User: An arginine on a strand of the target, a DUF402 domain-containing protein, lies against the acidic N-terminal loop of a 74-residue minibinder. What surrounds it?

Target: METVRTLFRKYDGRPHRLVESLDLGEDEYGLWVGSTPGTKGQRADGSWVTIDHTRVRLFPRGQWWSALFNDEPHPTEVYCDIAMPAEFGVGSVTTVDLDLDVRRLRDGTVLVMDEDEFLAHQVHYGYPPQVVATAQATCAWVVANITTTEPFLTVYRTYLARVRAVAEAAPAS

Starting binder: GDDDDFKKNDPVYREGKRLFRELIRLLRTKDFKEFLRVLEEAEAVVEEAGSSDDWQEILSGVKMLYERALAAAQ

Backbone model:
Amino acid sequence: METVRTLFRKYDGRPHRLVESLDLGEDEYGLWVGSTPGTKGQRADGSWVTIDHTRVRLFPRGQWWSALFNDEPHPTEVYCDIAMPAEFGVGSVTTVDLDLDVRRLRDGTVLVMDEDEFLAHQVHYGYPPQVVATAQATCAWVVANITTTEPFLTVYRTYLARVRAVAEAAPAS
Amino acid sequence: GDDDDFKKNDPVYREGKRLFRELIRLLRTKDFKEFLRVLEEAEAVVEEAGSSDDWQEILSGVKMLYERALAAAQ
């Protein structure tokens, strides 16, 4: 099973979060990665997190977002980060977190989160005006599309099924 | 932002988030006296938490926003 490091950075380059993910390959929407229950992640402060469910994440090329799709029964069906376009390396995907995120709950409710953090970080990091404008425009686009447009609708389900099958095949410990 | 798997659950972190949201609200309503009072409380929470870099970044940004708001009001 091939893996890929997925690294979100802060605007100044410091790590924000890191996950060793399963490489699920690329389709017309971008690169898909997956996590089985028990996958380890690392926060900015170096502390560890254990992912306790199946999830997949999409990194599109040239887009200012990255979408995470959680398996049932997780209450957040889609979590979409606003981030700079991903950079794809050998065994790695890296992006810069821009604070804003858009969530789709399983009942279809859409929420925009962390607008206050975006405001504080704009000033703290000195986001250039064009970065601010693009992040805001992308956030609005995600809000308009997260319930109406692929890849947010159905295509991720095949990837979730593949990761679920990997998790079911793993030895119980 | 952080997805659900990376969110912290500890009470100190939750208190910091609450205070940060309150600080932003107080800037928007231009309640600068209450802002300064809540800011002192937020700085104490950050110090107790062992100073996560994330909170220092947030407080830095909030303080800079306050200085701009104060200057605009004068």

Model: That is target R17, which forms a basic patch with R55 and R57. Binder helices 1 and 3 meet a second patch, the target helix spanning D116 to Y125. Every structure and binding effect here is computed by a predictive model, not measured.

User: With the start as the reference, the first trial is D3→P + F20→H + E57→L. What happens?

Model: Binder D3 pairs with the target's basic patch, F20 rests on its helix, and E57 bridges its K10 and R14. The calculation strongly disfavors the trial. No reliable pose emerges, perhaps because salt bridges and packing are removed together.

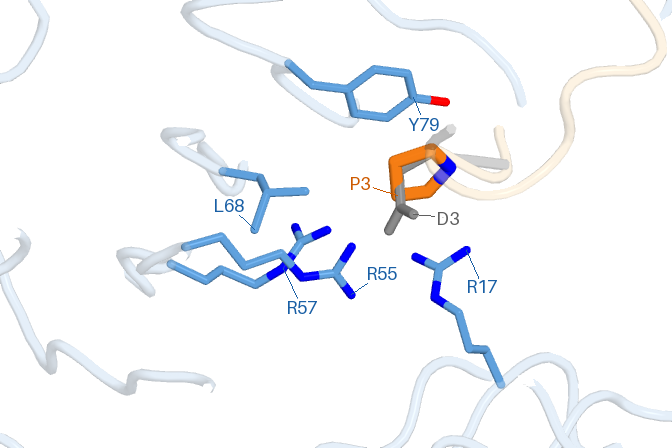
D3→P near target R17, R55 and R57, with the old side chain gray, the new orange and target residues blue. Throughout, dashed lines are the polar contacts of just the one model drawn; the text counts only contacts that most of the models share.

User: And D4→L + F20→W + I24→P + L65→F?

Model: Binder D4 pairs with target R103, while the others cover the target helix. The predicted effect is strongly negative, with no dependable placement. Proline may disrupt helix 1, though no replacement is isolated.

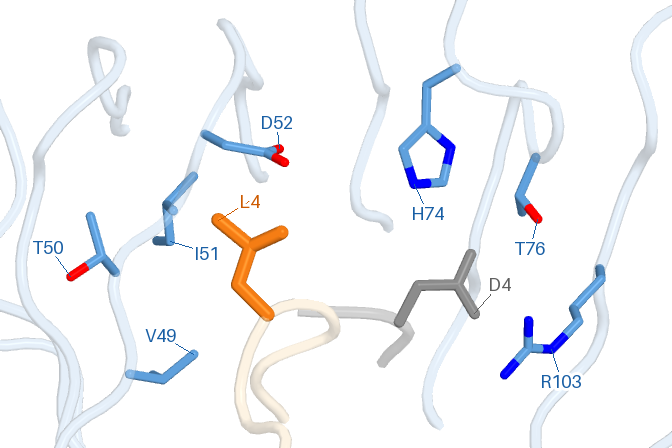
D4→L, laid onto the reference pose, near target H74, T76 and R103.

User: What about D3→E + D4→K + D5→T + E57→W?

Model: All these binder acids form salt bridges, D5 with target R55. The variant ranks far lower and its position is uncertain. Losing negative charge probably suits these basic surfaces poorly.

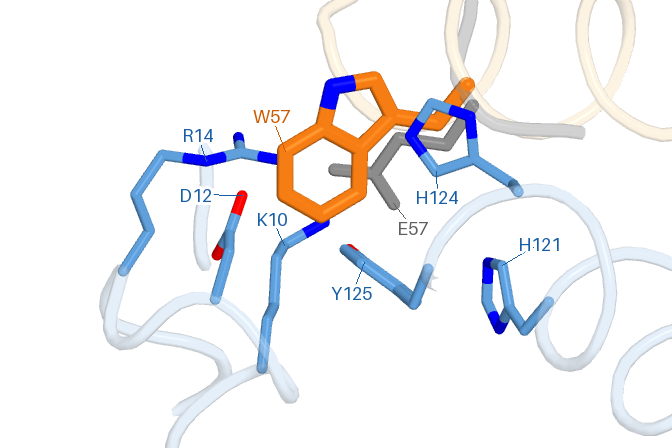
E57→W, laid onto the reference pose, near target K10, R14 and H124.

User: K8→H + R28→K + E57→Y?

Model: Binder K8 pairs with target D45, R28 with target D116, and E57 with target K10 and R14. This is predicted to impair binding. H8 hydrogen-bonds to D45 and K28 keeps its bridge, but Y57 only leans on target R14 and H124. Lost charge pairs are a plausible cause.

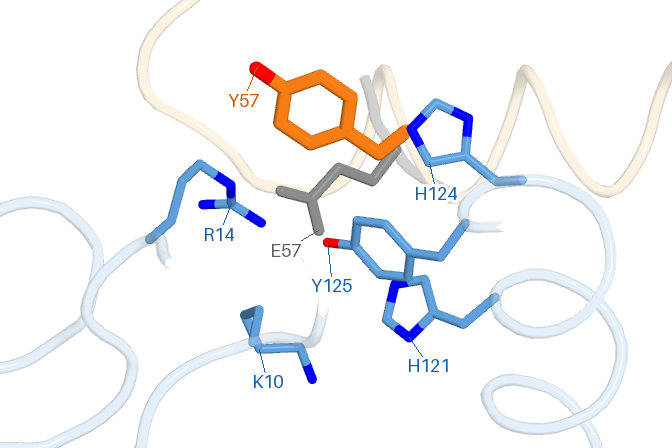
E57→Y beside target K10, R14 and H124.

User: How does G1→H + F6→T + I24→N + E57→L fare?

Model: Binder G1's backbone hydrogen-bonds to target residues including H16 and D99, and F6 nestles among target R17, V19, R43 and V49. I24 touches target D116 and L119; E57 holds its bridges. The trial is heavily disfavored, with no convincing pose. Crowding at position 1 and loss of the aromatic ring could contribute.

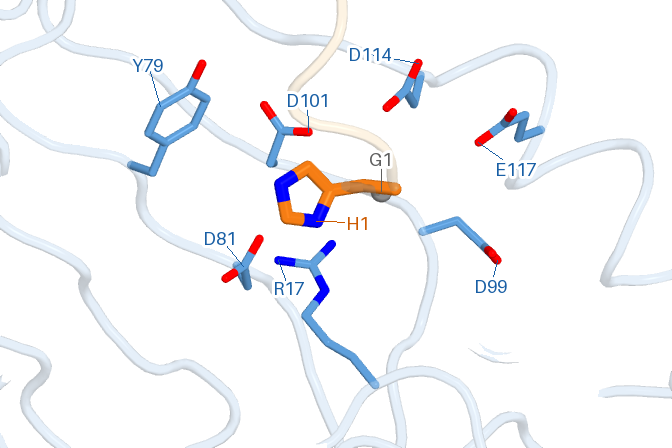
G1→H among target R17, Y79 and D99.

User: I24→K + S60→L + V62→R?

Model: Binder I24 lies on the target helix, S60 hydrogen-bonds to target H124, and V62 grazes target A120. Binding is predicted to be greatly impaired. Placement is unreliable; long charged side chains may fit badly between the helices.

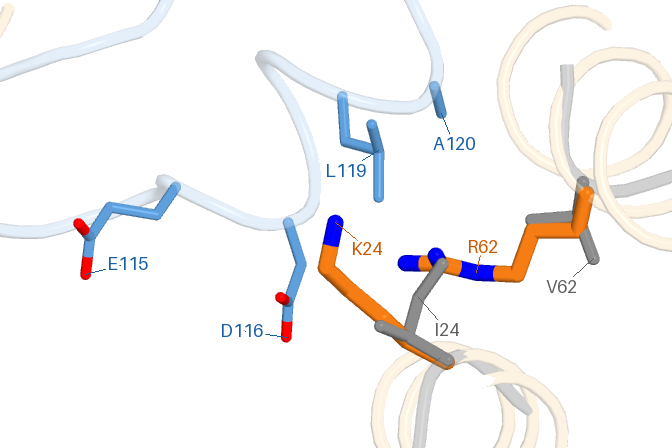
I24→K + V62→R, laid onto the reference pose, near target D116, L119 and A120.

User: What of D5→P + R14→E + F20→L?

Model: Binder D5 bridges target R55 but sits near the acidic target D52. The binder's R14 has no stable contact, and F20 covers target D116, E117 and A120. The ranking hardly moves. P5 only skims the surface, L20 loses A120, and G1 loses some hydrogen bonds. New bridges, binder D4 to target R17 and binder K7 to target D114, may compensate.

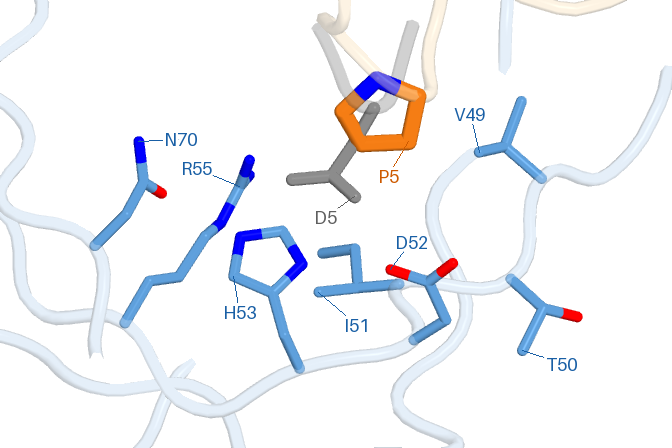
D5→P beside target I51, D52 and R55.

User: G50→Q + E57→D + I58→L?

Model: Binder G50, in a loop, has no steady partner. In helix 3, E57 reaches target K10, R14, H124 and Y125, and I58 touches target E117 and H121. The trial is predicted to improve binding and becomes the reference. D57 keeps its bridges and adds a hydrogen bond to H124, L58 retains the same neighbours, and Q50 stays free. The shorter acid may fit better, but its contribution is not isolated.

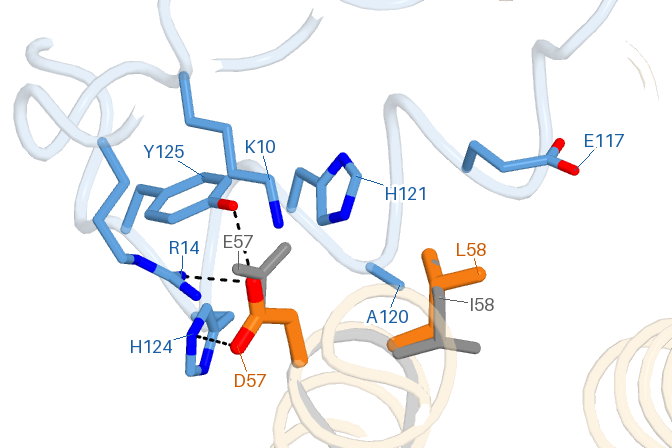
E57→D + I58→L against target K10, R14, H121 and H124.

User: And D4→L + K17→T + L58→V?

Model: Binder D4 pairs with target R103 and K17 with target E117, which L58 also touches. This ranks far below the reference, without a trustworthy pose. Lost bridges and a smaller side chain at 58 might both matter.

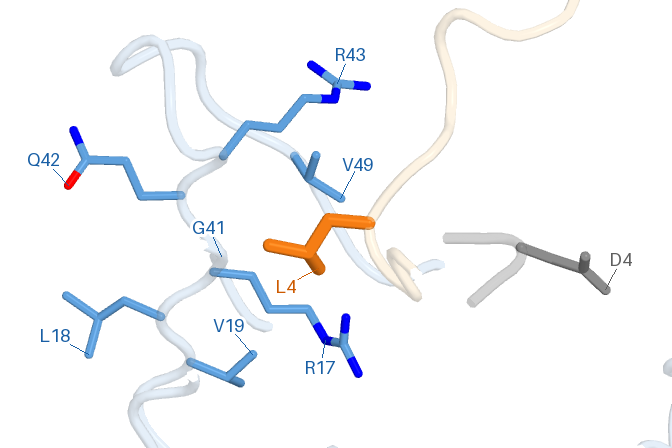
D4→L, laid onto the reference pose, with target R17, V19 and R43.

User: D2→T + D4→P + D5→A + M64→Q?

Model: The binder aspartates pair with target R17, R103 and R55 respectively; M64 touches target V123. The predicted effect is neutral. T2's backbone bonds to target Y79 and D114, P4 rests on Y79, A5 makes little contact and Q64 stays on V123. The new contacts may offset the lost bridges.

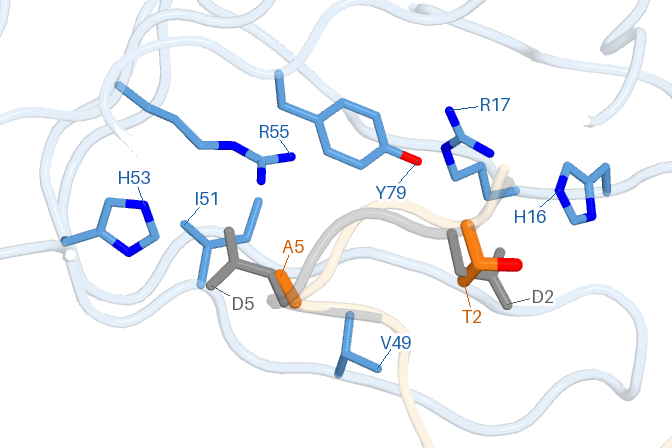
D2→T + D5→A near target R17, R55 and Y79.

User: What about D2→T + D4→P + K8→P + G16→A?

Model: Binder D2 and D4 hold those same bridges, K8 meets target R43 and D45, and G16 in helix 1 has no regular contact. The calculation favors this variant, making it the reference. T2 and P4 repeat their contacts from the previous trial, P8 brushes R43, and A16 gains no partner. Contacts alone do not explain the gain. Proline may stiffen the loop and alanine steady the helix, or keeping D5 and M64 may matter.

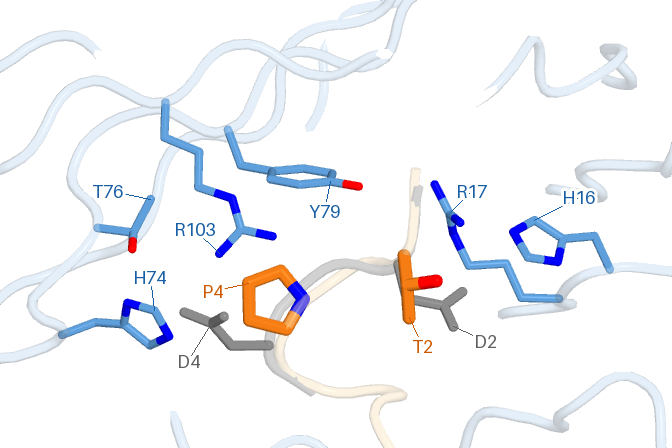
D2→T + D4→P near target R17, Y79 and R103.

User: G1→R + P8→Q + S60→Q?

Model: Binder G1 bonds to target H16, R17, D97 and D99, P8 grazes target R43, and S60 bonds to target H124. The effect is predicted to be strongly negative. R1 trades D97 for target D101 and D114, Q8 lies against R43, and Q60 loses the hydrogen bond. Binder T2 and D57 also lose backbone bonds, suggesting that added bulk disturbs both patches.

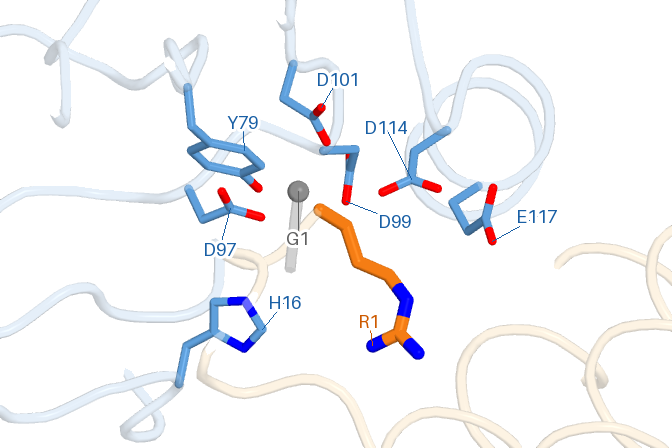
G1→R among target D97, D99, D101 and D114.

User: R21→K + K30→Q + E48→K?

Model: Binder R21, in helix 1, bridges target D114, D116 and E117; the others lack lasting contacts. The variant ranks about level, so the reference stays. K21 scarcely reaches D116, suggesting those bridges are dispensable.

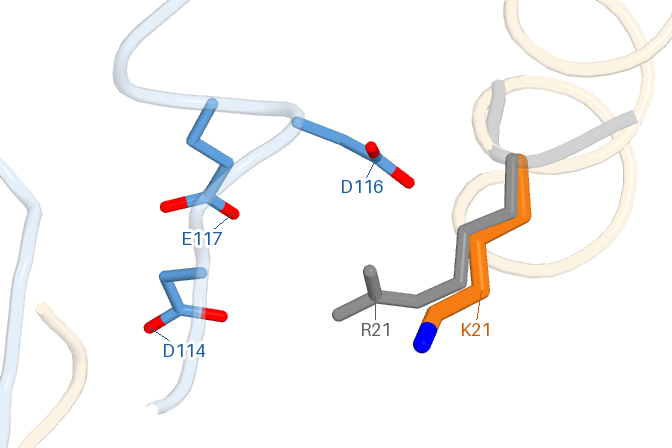
R21→K facing target D114, D116 and E117.

User: How about T2→I + D3→E + I24→A + L65→E?

Model: Binder T2 bonds to target Y79 and D114, and D3 meets target R17 and R55. I24 touches target D116, and L65 covers target L119 and V123. This is predicted to impair binding severely. No pose is dependable; placing a charge against hydrophobic residues is one likely problem.

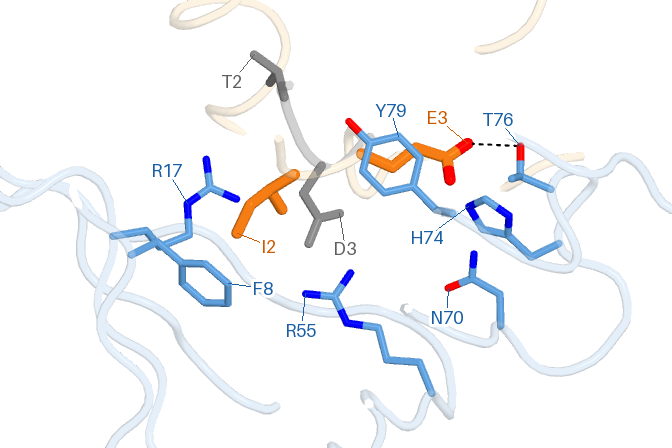
T2→I + D3→E near target R17, R55 and Y79.

User: T2→D + S60→D + M64→K + R68→E?

Model: Binder T2 bonds through its backbone, S60 engages target H124, and M64 and R68 rest on target V123. The calculation shows no clear preference, leaving the reference unchanged. D2 keeps the backbone bonds, D60 still bonds to H124, and K64 retains V123, which E68 hardly reaches. Preserving most contacts probably explains the tolerance.

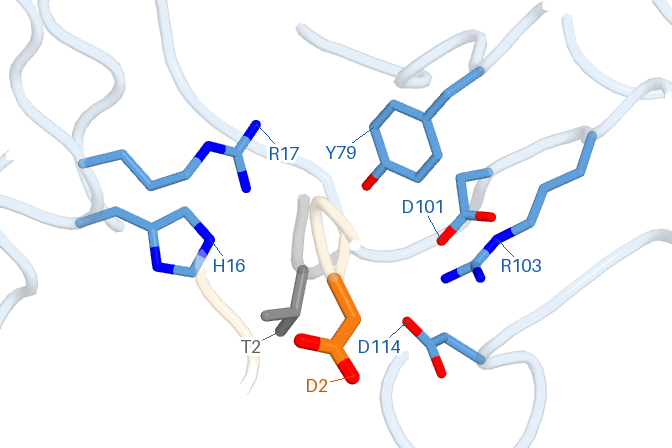
T2→D near target Y79, R103 and D114.

User: D5→A + K7→E + R21→K?

Model: Binder D5 pairs with target R55, K7 skims target R43, and R21 bridges the target acids. Predicted binding is essentially unchanged. The new residues make only glancing contacts, so these bridges seem to contribute little overall.

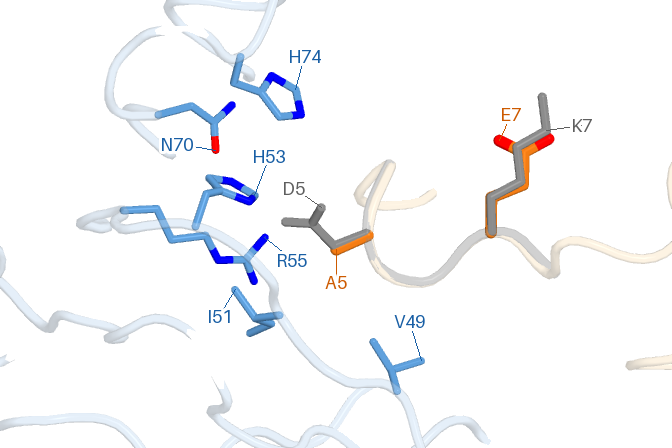
D5→A + K7→E with target V49, I51 and R55.

User: Which design ranks highest, and what does this target want?

Model: The design carrying D2→T + D4→P + K8→P + G16→A + G50→Q + E57→D + I58→L ranks far above the start, with a confidently predicted interface.

Final binder: GTDPDFKPNDPVYREAKRLFRELIRLLRTKDFKEFLRVLEEAEAVVEEAQSSDDWQDLLSGVKMLYERALAAAQ

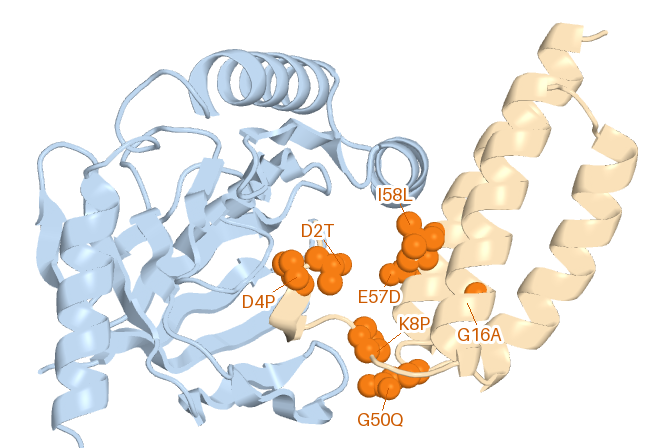
The final complex, with the target pale blue, the binder pale orange and changed side chains as orange spheres.

In the binder's loop, the predictions favor glycine at 1 for backbone hydrogen bonds, aspartate at 3 beside target R17 and R55, and phenylalanine at 6 against the target strands, with prolines accepted at 4 and 8. On the helices, they favor hydrophobic side chains at 20, 24, 58 and 65, an acid at 57 near target R14, and a small hydrogen-bonding residue at 60 for target H124. Binder positions 2, 5, 21, 64 and 68 look tolerant.

They disfavor designs with bulk at 1, proline or polar residues at 24, a charge at 65, or no acid at 3 or 57. Because replacements always come in groups, each of these preferences remains an inference.